# Fitting an antibody to a DUF2283 domain-containing protein

How does an antibody grip a surface that is both greasy and acidic? On this DUF2283 domain-containing protein, the site mixes exposed hydrophobic side chains on β-strands with polar groups and carboxylates. A binder must cover the first kind without stranding the others away from water. All structures and binding outcomes here are computed, and none has been measured.

Target: MEGLKNLVVEDLSKLWIEYDRNTDTLYINFGEGEPDESVLIGDNVIANIREGRLISIIVTDFSRLAGL

Starting antibody Fv: VH: EVQLVQSGAEVKKPGSSVKVSCKASGYTSGYPTINWVRQAPGQGLEWMGEITIGPGSKFYAQKFQGRVTITADKSTSTAYMELSSLRSEDTAVYYCARNGDTPDARRSMAYWGQGTTVTVSS VL: DIQMTQSPSSLSASVGDRVTITCRISENIDNELAWYQQKPGKAPKLLIYAADNLEDGVPSRFSGSGSGTDFTLTISSLQPEDFATYYCQHTKKIFATFGQGTKLEIK

The predicted pose of the binder on its target:
């Protein structure tokens, strides 16, 4: 998780979580706007960043990763 | 019926930029991922990058990092690929392609645009 | 970095022949491989996903097999419309990679 170590979270009051069953993907959202950078951490975790702030985390293959 | 319609052919000079659009329709549930794949004359398929419409996640092949910019407009379900500092070897057909509709097809390219021919010549 | 190698690079065959095309991957990708057909002047068409799942509308003479690092596309009885270029693609990771292609020509 080194890619997330120094990032400022956009806004914790805007936290919402969504799971897409069709793609088996978990979305953890902290903010608004379009990311200007996306970082892949390992094979399955995406950090979306806008102006140095973390706006979402996406976990692909979620059911297998979570042991479900 | 998923459809991807791309913008028309372009003729460009070296050193300029090109921006190709890909409008997706026939939406199903979830967030579509649009891939950009190019093919130079007589050559194979070359993945350039992707964007997921909705969250806006974007990734680029290392070869194109710094020259390619992929964006999307959620309101029109349209993805864009811009390639800058064009060279003659960038002459190719540029395709957009969307993922399949099931978990095991989510990284397959089930739906393809018609292709956009970009010719770079002086 | 996942490397993908198709064999053969080109192949001549007659209508009615059984054809096999292989794709070898530099690391274990489980069953996460797709096959595409492309005819001149046209976009690629998805044939097989997840190694052995036939995409809707693809004729049953096409089949896929394999897992891990070695995969095969088989056409059981070649038809005139099957002369095309075939590509494999891994679907294991986000950074997609295609094989170099196999051109299937009329003998």

H: and L: mark the antibody's heavy and light chains, and residues without a prefix belong to the target. Numbering runs sequentially along each chain. Each round makes two replacements in the parent, the best design so far.

## The heavy-chain loops

Round 1 makes H:p.Tyr31His + H:p.Pro55Tyr. In CDR-H1, H:Tyr31 hydrogen-bonds to Glu18 and rests against Tyr27. In CDR-H2, H:Pro55 touches Tyr27 and Ile58. In which direction does the pair push binding?

Prediction: upward, and this design becomes the parent. The histidine keeps the old contacts, while H:Tyr55 adds hydrogen bonds to Glu18 and Asn29 and also lies against Ser56. Two hydrogen bonds elsewhere disappear. A ring with a polar tip plausibly suits these mixed strands, though the replacements are not tested separately.

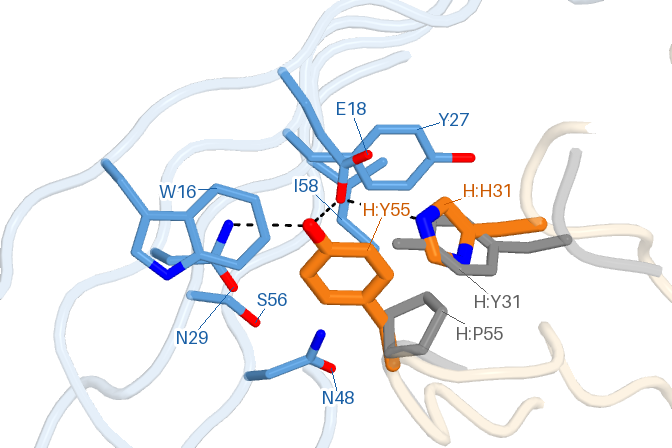
H:p.Tyr31His + H:p.Pro55Tyr near Glu18, Tyr27, Asn29 and Ile58, with old side chains gray, new ones orange and target residues blue. Here and below, any dashes link polar atoms that lie close in one sampled model; some don't hold up in repeat predictions, and the text doesn't count them.

Round 2 tries H:p.Pro103Val + H:p.Arg107Ile in CDR-H3. The proline sits against Asn22 and Asp24, and the arginine bonds to Thr60 and pairs with Asp61. Is this a better binder than the parent?

Prediction: no, they are on par, and the parent stays. Valine, which has the amide hydrogen that proline lacks, forms a backbone hydrogen bond with Asn22. Isoleucine finds no steady partner, so a gain may be cancelling a loss.

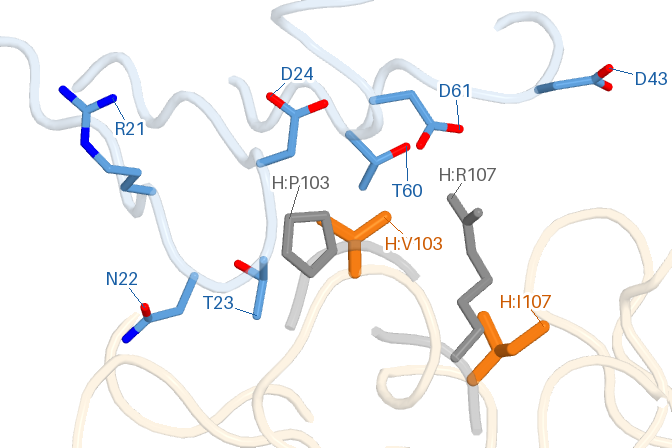
H:p.Pro103Val + H:p.Arg107Ile near Asn22, Asp24, Thr60 and Asp61.

Round 3 brings H:p.Tyr55Asn + H:p.Ser57Gln. The tyrosine spans the strands from Glu18 to Ile58, while the serine only grazes Asn48 and its neighbours. Is binding preserved, improved or reduced?

Prediction: sharply reduced. Glutamine reaches Ile46 and bonds to Asn48, but asparagine hardly meets the target. It is probably too short to replace either the ring's cover or its hydrogen bonds.

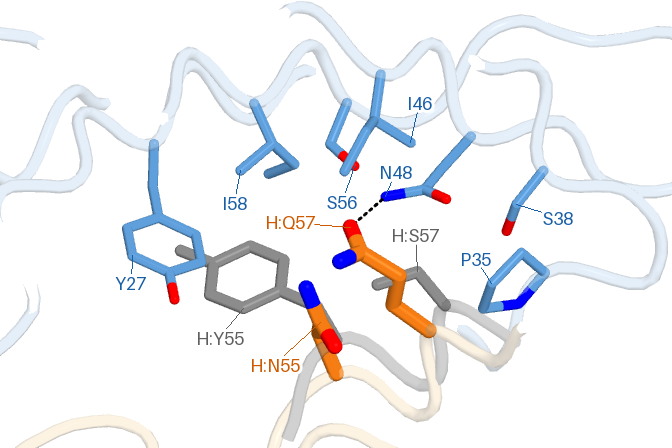
H:p.Tyr55Asn + H:p.Ser57Gln near Tyr27, Ile46, Asn48 and Ile58.

Round 4 pairs H:p.Gly56Leu + H:p.Arg107Tyr. The glycine brushes Glu34 and Pro35, and the arginine holds Thr60 and Asp61. Which way does binding move?

Prediction: nowhere; it stays put, as does the parent. Leucine leans on Glu34, and tyrosine keeps the Thr60 hydrogen bond without the salt bridge. That bridge has now gone twice at no net cost, suggesting it is replaceable.

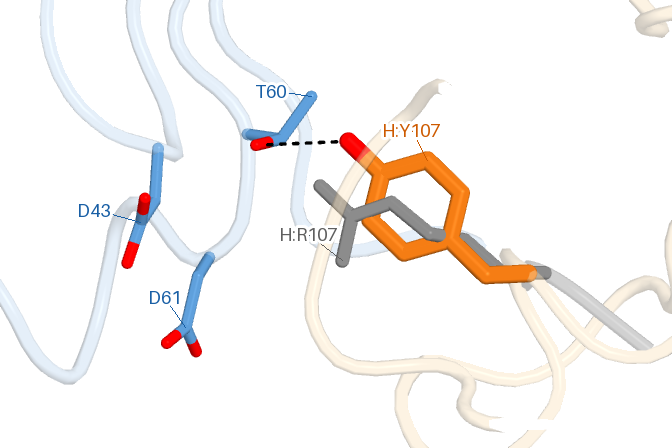
H:p.Arg107Tyr beside Asp43, Thr60 and Asp61.

Round 5 introduces H:p.Tyr55Arg + H:p.Thr102Asn. The tyrosine bonds to Glu18 and Asn29, and the threonine makes a backbone hydrogen bond with Asn22. Does this version bind better?

Prediction: no, far worse. The complex cannot be modelled with confidence, so there are no new contacts to read. Arginine might seem a natural partner for Glu18, but a flexible, charged chain may be a poor substitute for a ring over Tyr27 and Ile58.

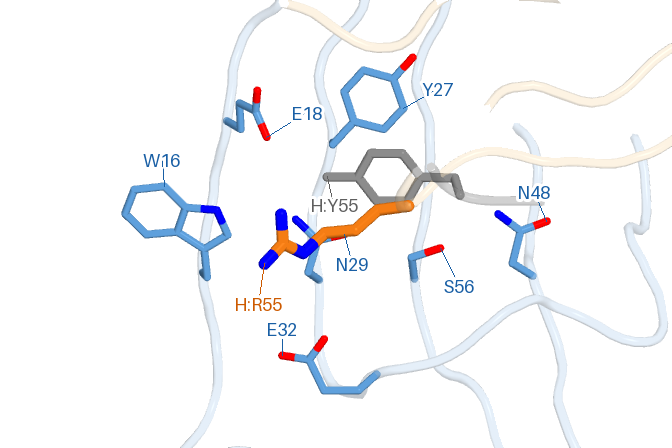
H:p.Tyr55Arg with Glu18, Tyr27 and Asn29.

## The strands and loops facing both chains

Round 6 combines H:p.Tyr55Pro + L:p.Phe95Pro, restoring the original residue in place of the tyrosine that bonds to Glu18 and Asn29. The phenylalanine, in CDR-L3, touches Leu40. Is binding preserved, improved or reduced?

Prediction: reduced. H:Pro55 meets only Tyr27 and Ile58, L:Pro95 has no lasting contact, and L:Lys93 loses its salt bridge to Asp43. The result fits a preference for tyrosine at H:55, though the light chain may share the cost.

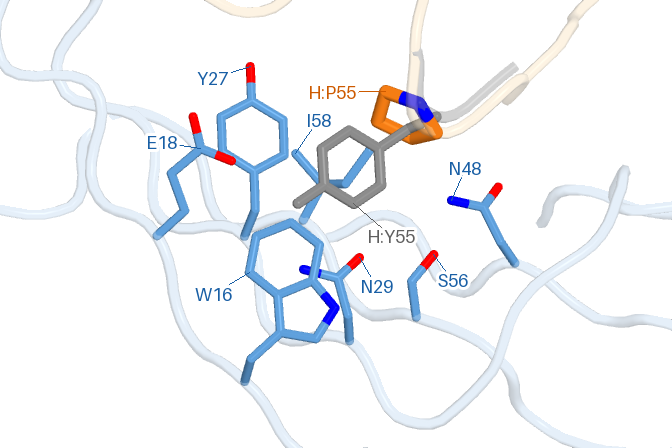
H:p.Tyr55Pro with Glu18, Tyr27, Asn29 and Ile58.

Round 7 makes H:p.Phe59Gly + L:p.Ile94Val. The phenylalanine, in CDR-H2, covers Ser38, Leu40 and Ile46, and the isoleucine also meets Ile46. In which direction does binding go?

Prediction: steeply downward, with no reliable placement of the antibody. Both replacements take carbon away from the same hydrophobic patch. Losing a whole ring probably matters more than losing one methyl group.

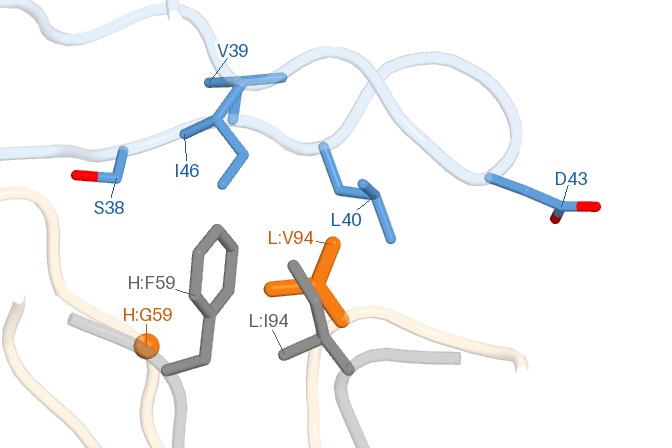
H:p.Phe59Gly + L:p.Ile94Val around Ser38, Leu40 and Ile46.

Round 8 tries H:p.Pro103Ala + L:p.Glu32Lys. The proline lies against Asn22 and Asp24, while the glutamate, in CDR-L1, has no steady partner. Is this a better binder than the parent?

Prediction: yes, and it becomes the new parent. Alanine makes the backbone hydrogen bond with Asn22 and touches Thr23. Lysine forms a salt bridge with Asp61, although the one from L:Lys93 to Asp43 lapses. Freeing a backbone amide and reversing a negative charge near an acid could each help.

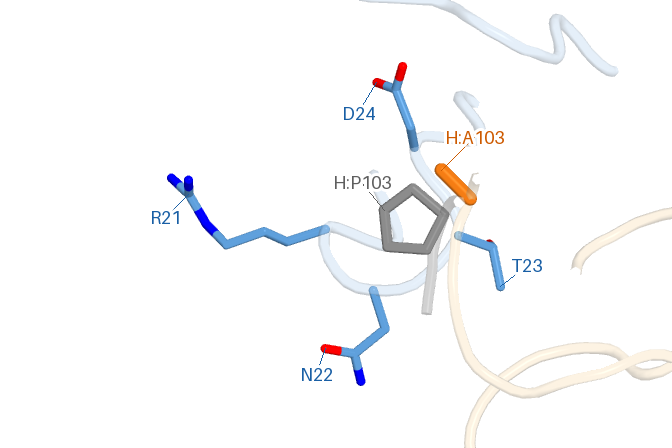
H:p.Pro103Ala beside Asn22, Thr23 and Asp24.

Round 9 brings H:p.Lys58Tyr + H:p.Asp101Leu. The lysine bonds to Ser38 through its own backbone, and the aspartate skims Asn22 and Thr23. What happens to binding?

Prediction: it is preserved, and the parent is kept. Tyrosine retains the Ser38 bond, rests on Asp36 and bonds to that residue's backbone. Leucine stays at the margin. The added contacts bring no evident gain, perhaps because water serves this edge equally well.

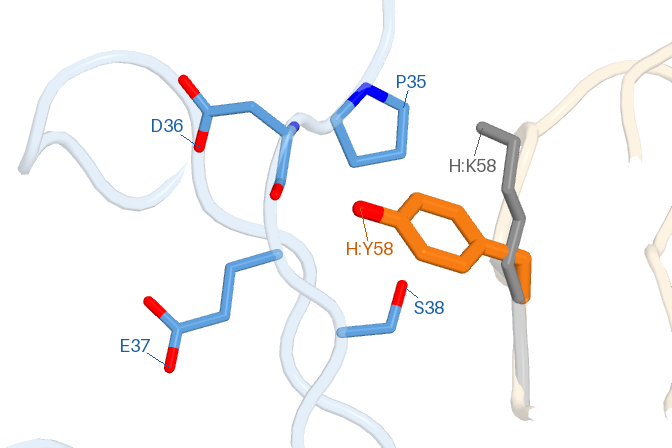
H:p.Lys58Tyr along Pro35, Asp36 and Ser38.

Round 10 pairs H:p.Tyr55Asn + H:p.Phe59Tyr. The tyrosine covers Tyr27 and Ile58, and the phenylalanine now spans Ser38, Val39, Leu40 and Ile46. Which way is binding pushed?

Prediction: far downward, and no dependable complex emerges. Asparagine at H:55 also accompanied the large loss in round 3, so it may be sufficient explanation. We cannot tell here what the added hydroxyl at H:59 does.

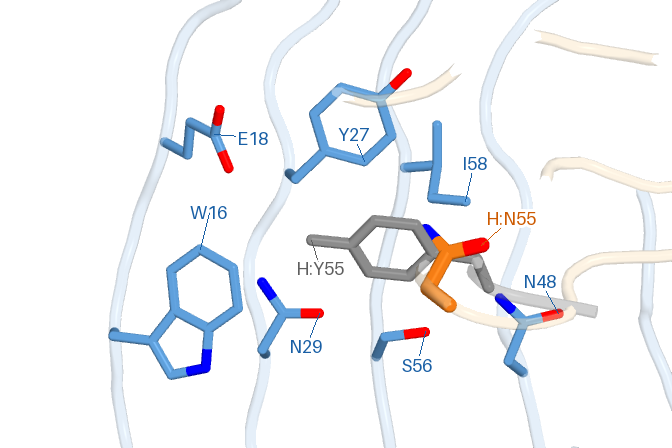
H:p.Tyr55Asn with Glu18, Tyr27, Asn29 and Ile58.

## The target's threonines and the neighbouring strands

Round 11 makes H:p.Thr33Val + H:p.Arg106Tyr. The threonine, in CDR-H1, has no regular contact with the target. The arginine, in CDR-H3, lies against Thr23 and Thr60. Does the new version bind better?

Prediction: yes, and it takes over as parent. Tyrosine touches the same two threonines, valine makes no steady contact, and H:Asp104 gains a salt bridge with Arg64. The contacts do not clearly explain the gain. A rigid ring may fit the threonines better, or valine may steady its own loop.

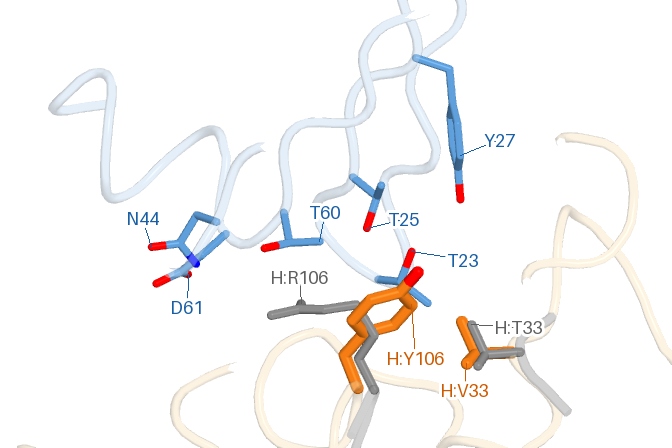
H:p.Thr33Val + H:p.Arg106Tyr near Thr23, Thr25, Tyr27 and Thr60.

Round 12 introduces H:p.Thr52Glu + H:p.Phe59Tyr. The threonine, in CDR-H2, just reaches Ile58, and the phenylalanine covers the patch around Leu40 and Ile46. Is binding preserved, improved or reduced?

Prediction: greatly reduced. Glutamate finds no partner, while tyrosine keeps every contact except Val39. So small a change in contacts does not explain the drop. An unpaired charge near an acidic target, or a hydroxyl pressed into a greasy patch, could be responsible.

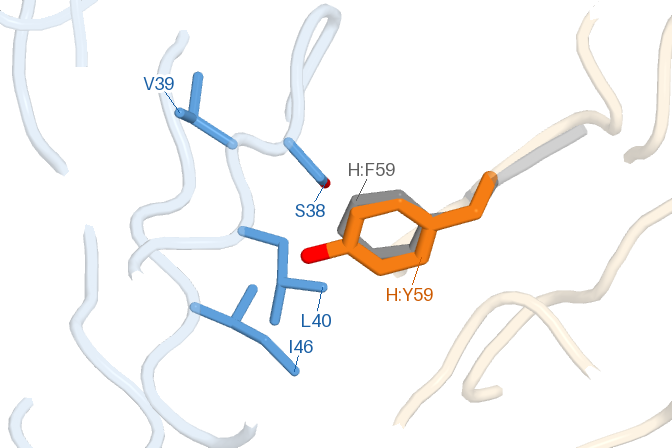
H:p.Phe59Tyr over Ser38, Val39, Leu40 and Ile46.

Round 13 tries H:p.Gly100Thr + H:p.Ala103Arg. The glycine grazes Thr23, while the alanine touches Thr23 and bonds to the Asn22 backbone. In which direction does binding move?

Prediction: downward. Arginine keeps the backbone bond, pairs with Asp24 and bonds to Ser63, but the bridge from H:Asp104 to Arg64 goes. Threonine remains peripheral. The new contacts do not account for a loss; possibly these larger residues strain CDR-H3.

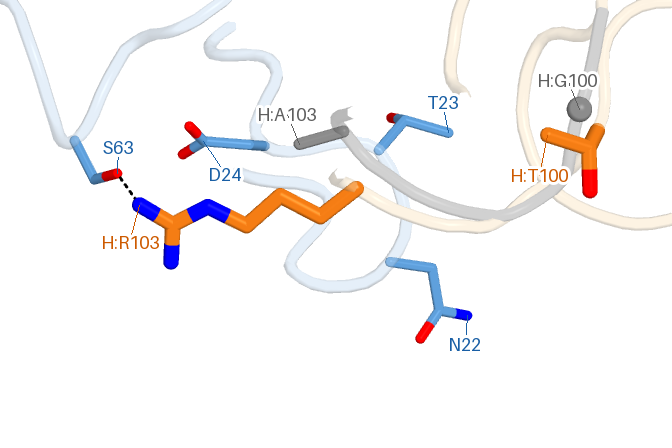
H:p.Gly100Thr + H:p.Ala103Arg near Asn22, Thr23, Asp24 and Ser63.

Round 14 combines H:p.His31Thr + L:p.Ile94Tyr. The histidine bonds to Glu18 and touches Tyr27, and the isoleucine meets Leu40 and Ile46. Is this the better binder?

Prediction: no, it is poorer. Threonine still touches Tyr27 but loses the Glu18 bond, probably for lack of reach. Tyrosine meets the same residues as isoleucine did. The missing bond is the visible suspect, though crowding by the larger ring remains possible.

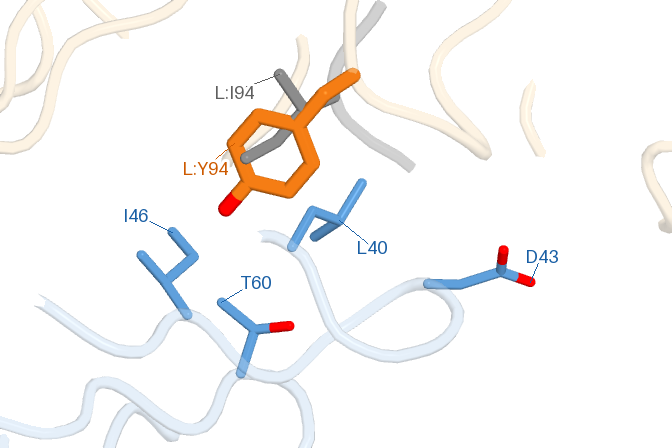
L:p.Ile94Tyr beside Leu40, Asp43 and Ile46.

## The acidic loops and the patch between them

Round 15 brings H:p.Lys58Tyr + L:p.Lys92Arg. In this parent H:Lys58 only brushes Pro35 and Ser38, while L:Lys92, in CDR-L3, pairs with Asp43. Is binding preserved, improved or reduced?

Prediction: preserved, so the parent stands. Tyrosine again engages Asp36 and Ser38 without evident benefit. Arginine keeps the salt bridge, suggesting that either positive side chain can serve Asp43.

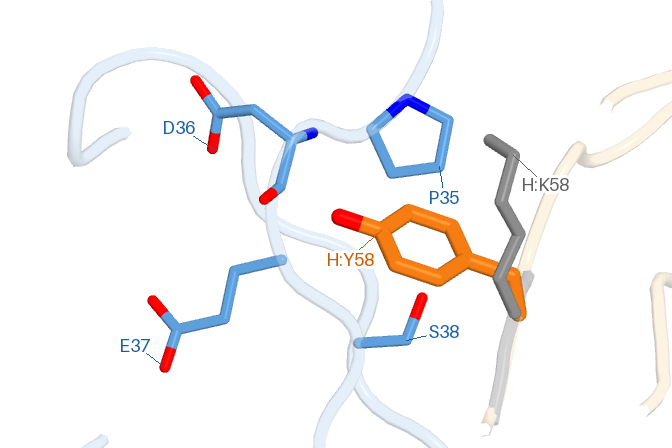
H:p.Lys58Tyr along Pro35, Asp36 and Ser38.

Round 16 pairs H:p.Gly56Leu + H:p.Asp104Glu. The glycine lies lightly against Glu34 and Pro35, and the aspartate bridges to Arg64. Where does binding go?

Prediction: nowhere, and the parent is unchanged. Leucine settles against both loop residues and H:Lys58 pairs with Glu34, while the longer glutamate loses Arg64. These exposed contacts may be worth little, or they may offset one another.

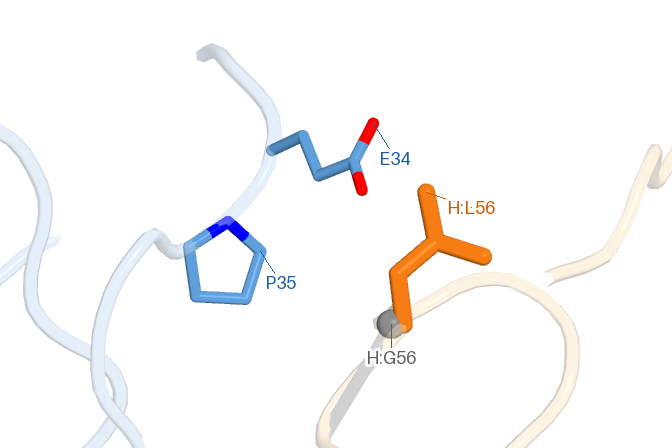
H:p.Gly56Leu beside Glu34 and Pro35.

Round 17 makes H:p.Phe59Leu + H:p.Asp104Trp. The phenylalanine stretches from Ser38 across Val39 and Leu40 to Ile46, and the aspartate pairs with Arg64. Does this version beat the parent?

Prediction: no, it binds far more poorly. Leucine retains only Ile46, tryptophan has no steady contact, and H:Ser57 loses its bond to Asn48. Since losing the Arg64 bridge was tolerated in round 16, the uncovered patch is the likelier cause.

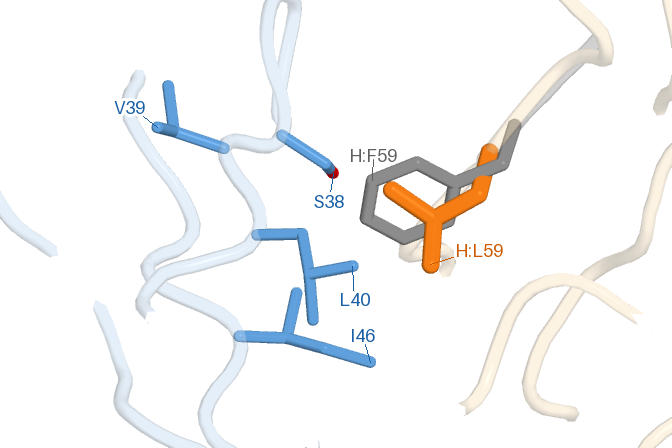
H:p.Phe59Leu over Ser38, Val39, Leu40 and Ile46.

## The whole interface

The best design comes from round 11 and carries H:p.Tyr31His + H:p.Thr33Val + H:p.Pro55Tyr + H:p.Pro103Ala + H:p.Arg106Tyr + L:p.Glu32Lys. It is predicted to bind far better than the starting antibody, with a confidently modelled interface.

Its sequence: VH: EVQLVQSGAEVKKPGSSVKVSCKASGYTSGHPVINWVRQAPGQGLEWMGEITIGYGSKFYAQKFQGRVTITADKSTSTAYMELSSLRSEDTAVYYCARNGDTADAYRSMAYWGQGTTVTVSS VL: DIQMTQSPSSLSASVGDRVTITCRISENIDNKLAWYQQKPGKAPKLLIYAADNLEDGVPSRFSGSGSGTDFTLTISSLQPEDFATYYCQHTKKIFATFGQGTKLEIK

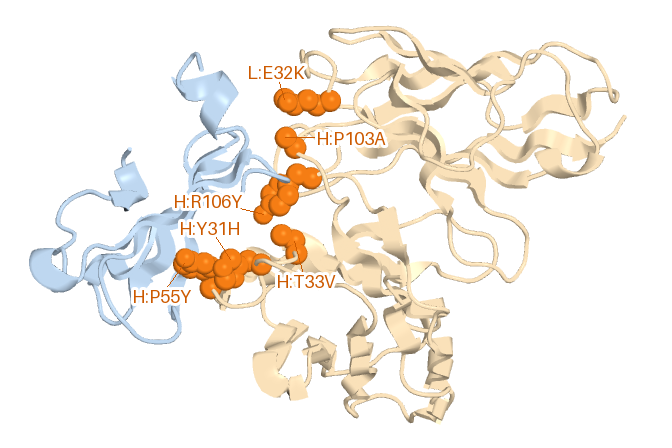
The whole final complex, with the target pale blue, the binder pale orange and side chains that differ from the start as orange spheres.

So what does this target want? The predictions favor two aromatic anchors in CDR-H2. Tyrosine at H:55 covers Tyr27 and Ile58 while bonding to Glu18 and Asn29. Phenylalanine at H:59 covers Leu40 and Ile46, assisted by hydrophobic L:Ile94 and L:Phe95. Every design that replaces either anchor is predicted to bind worse, although each also carries a second replacement.

Around these anchors, the predictions favor a hydrogen-bond partner for Glu18 at H:31, a small residue with a free backbone amide at H:103, and tyrosine at H:106 against Thr23 and Thr60. Positive side chains at L:32 and L:92 meet Asp61 and Asp43, though L:Lys32 also lies near the like charge of Arg64. Positions H:56, H:58 and H:107 appear more forgiving.

They argue against shrinking either anchor, adding a hydroxyl at H:59, putting an unpaired acid at H:52, or enlarging H:100 and H:103 together. Extra contacts at the rim bring no predicted gain in these pairs, so the priority is to keep the strands covered and their polar groups paired.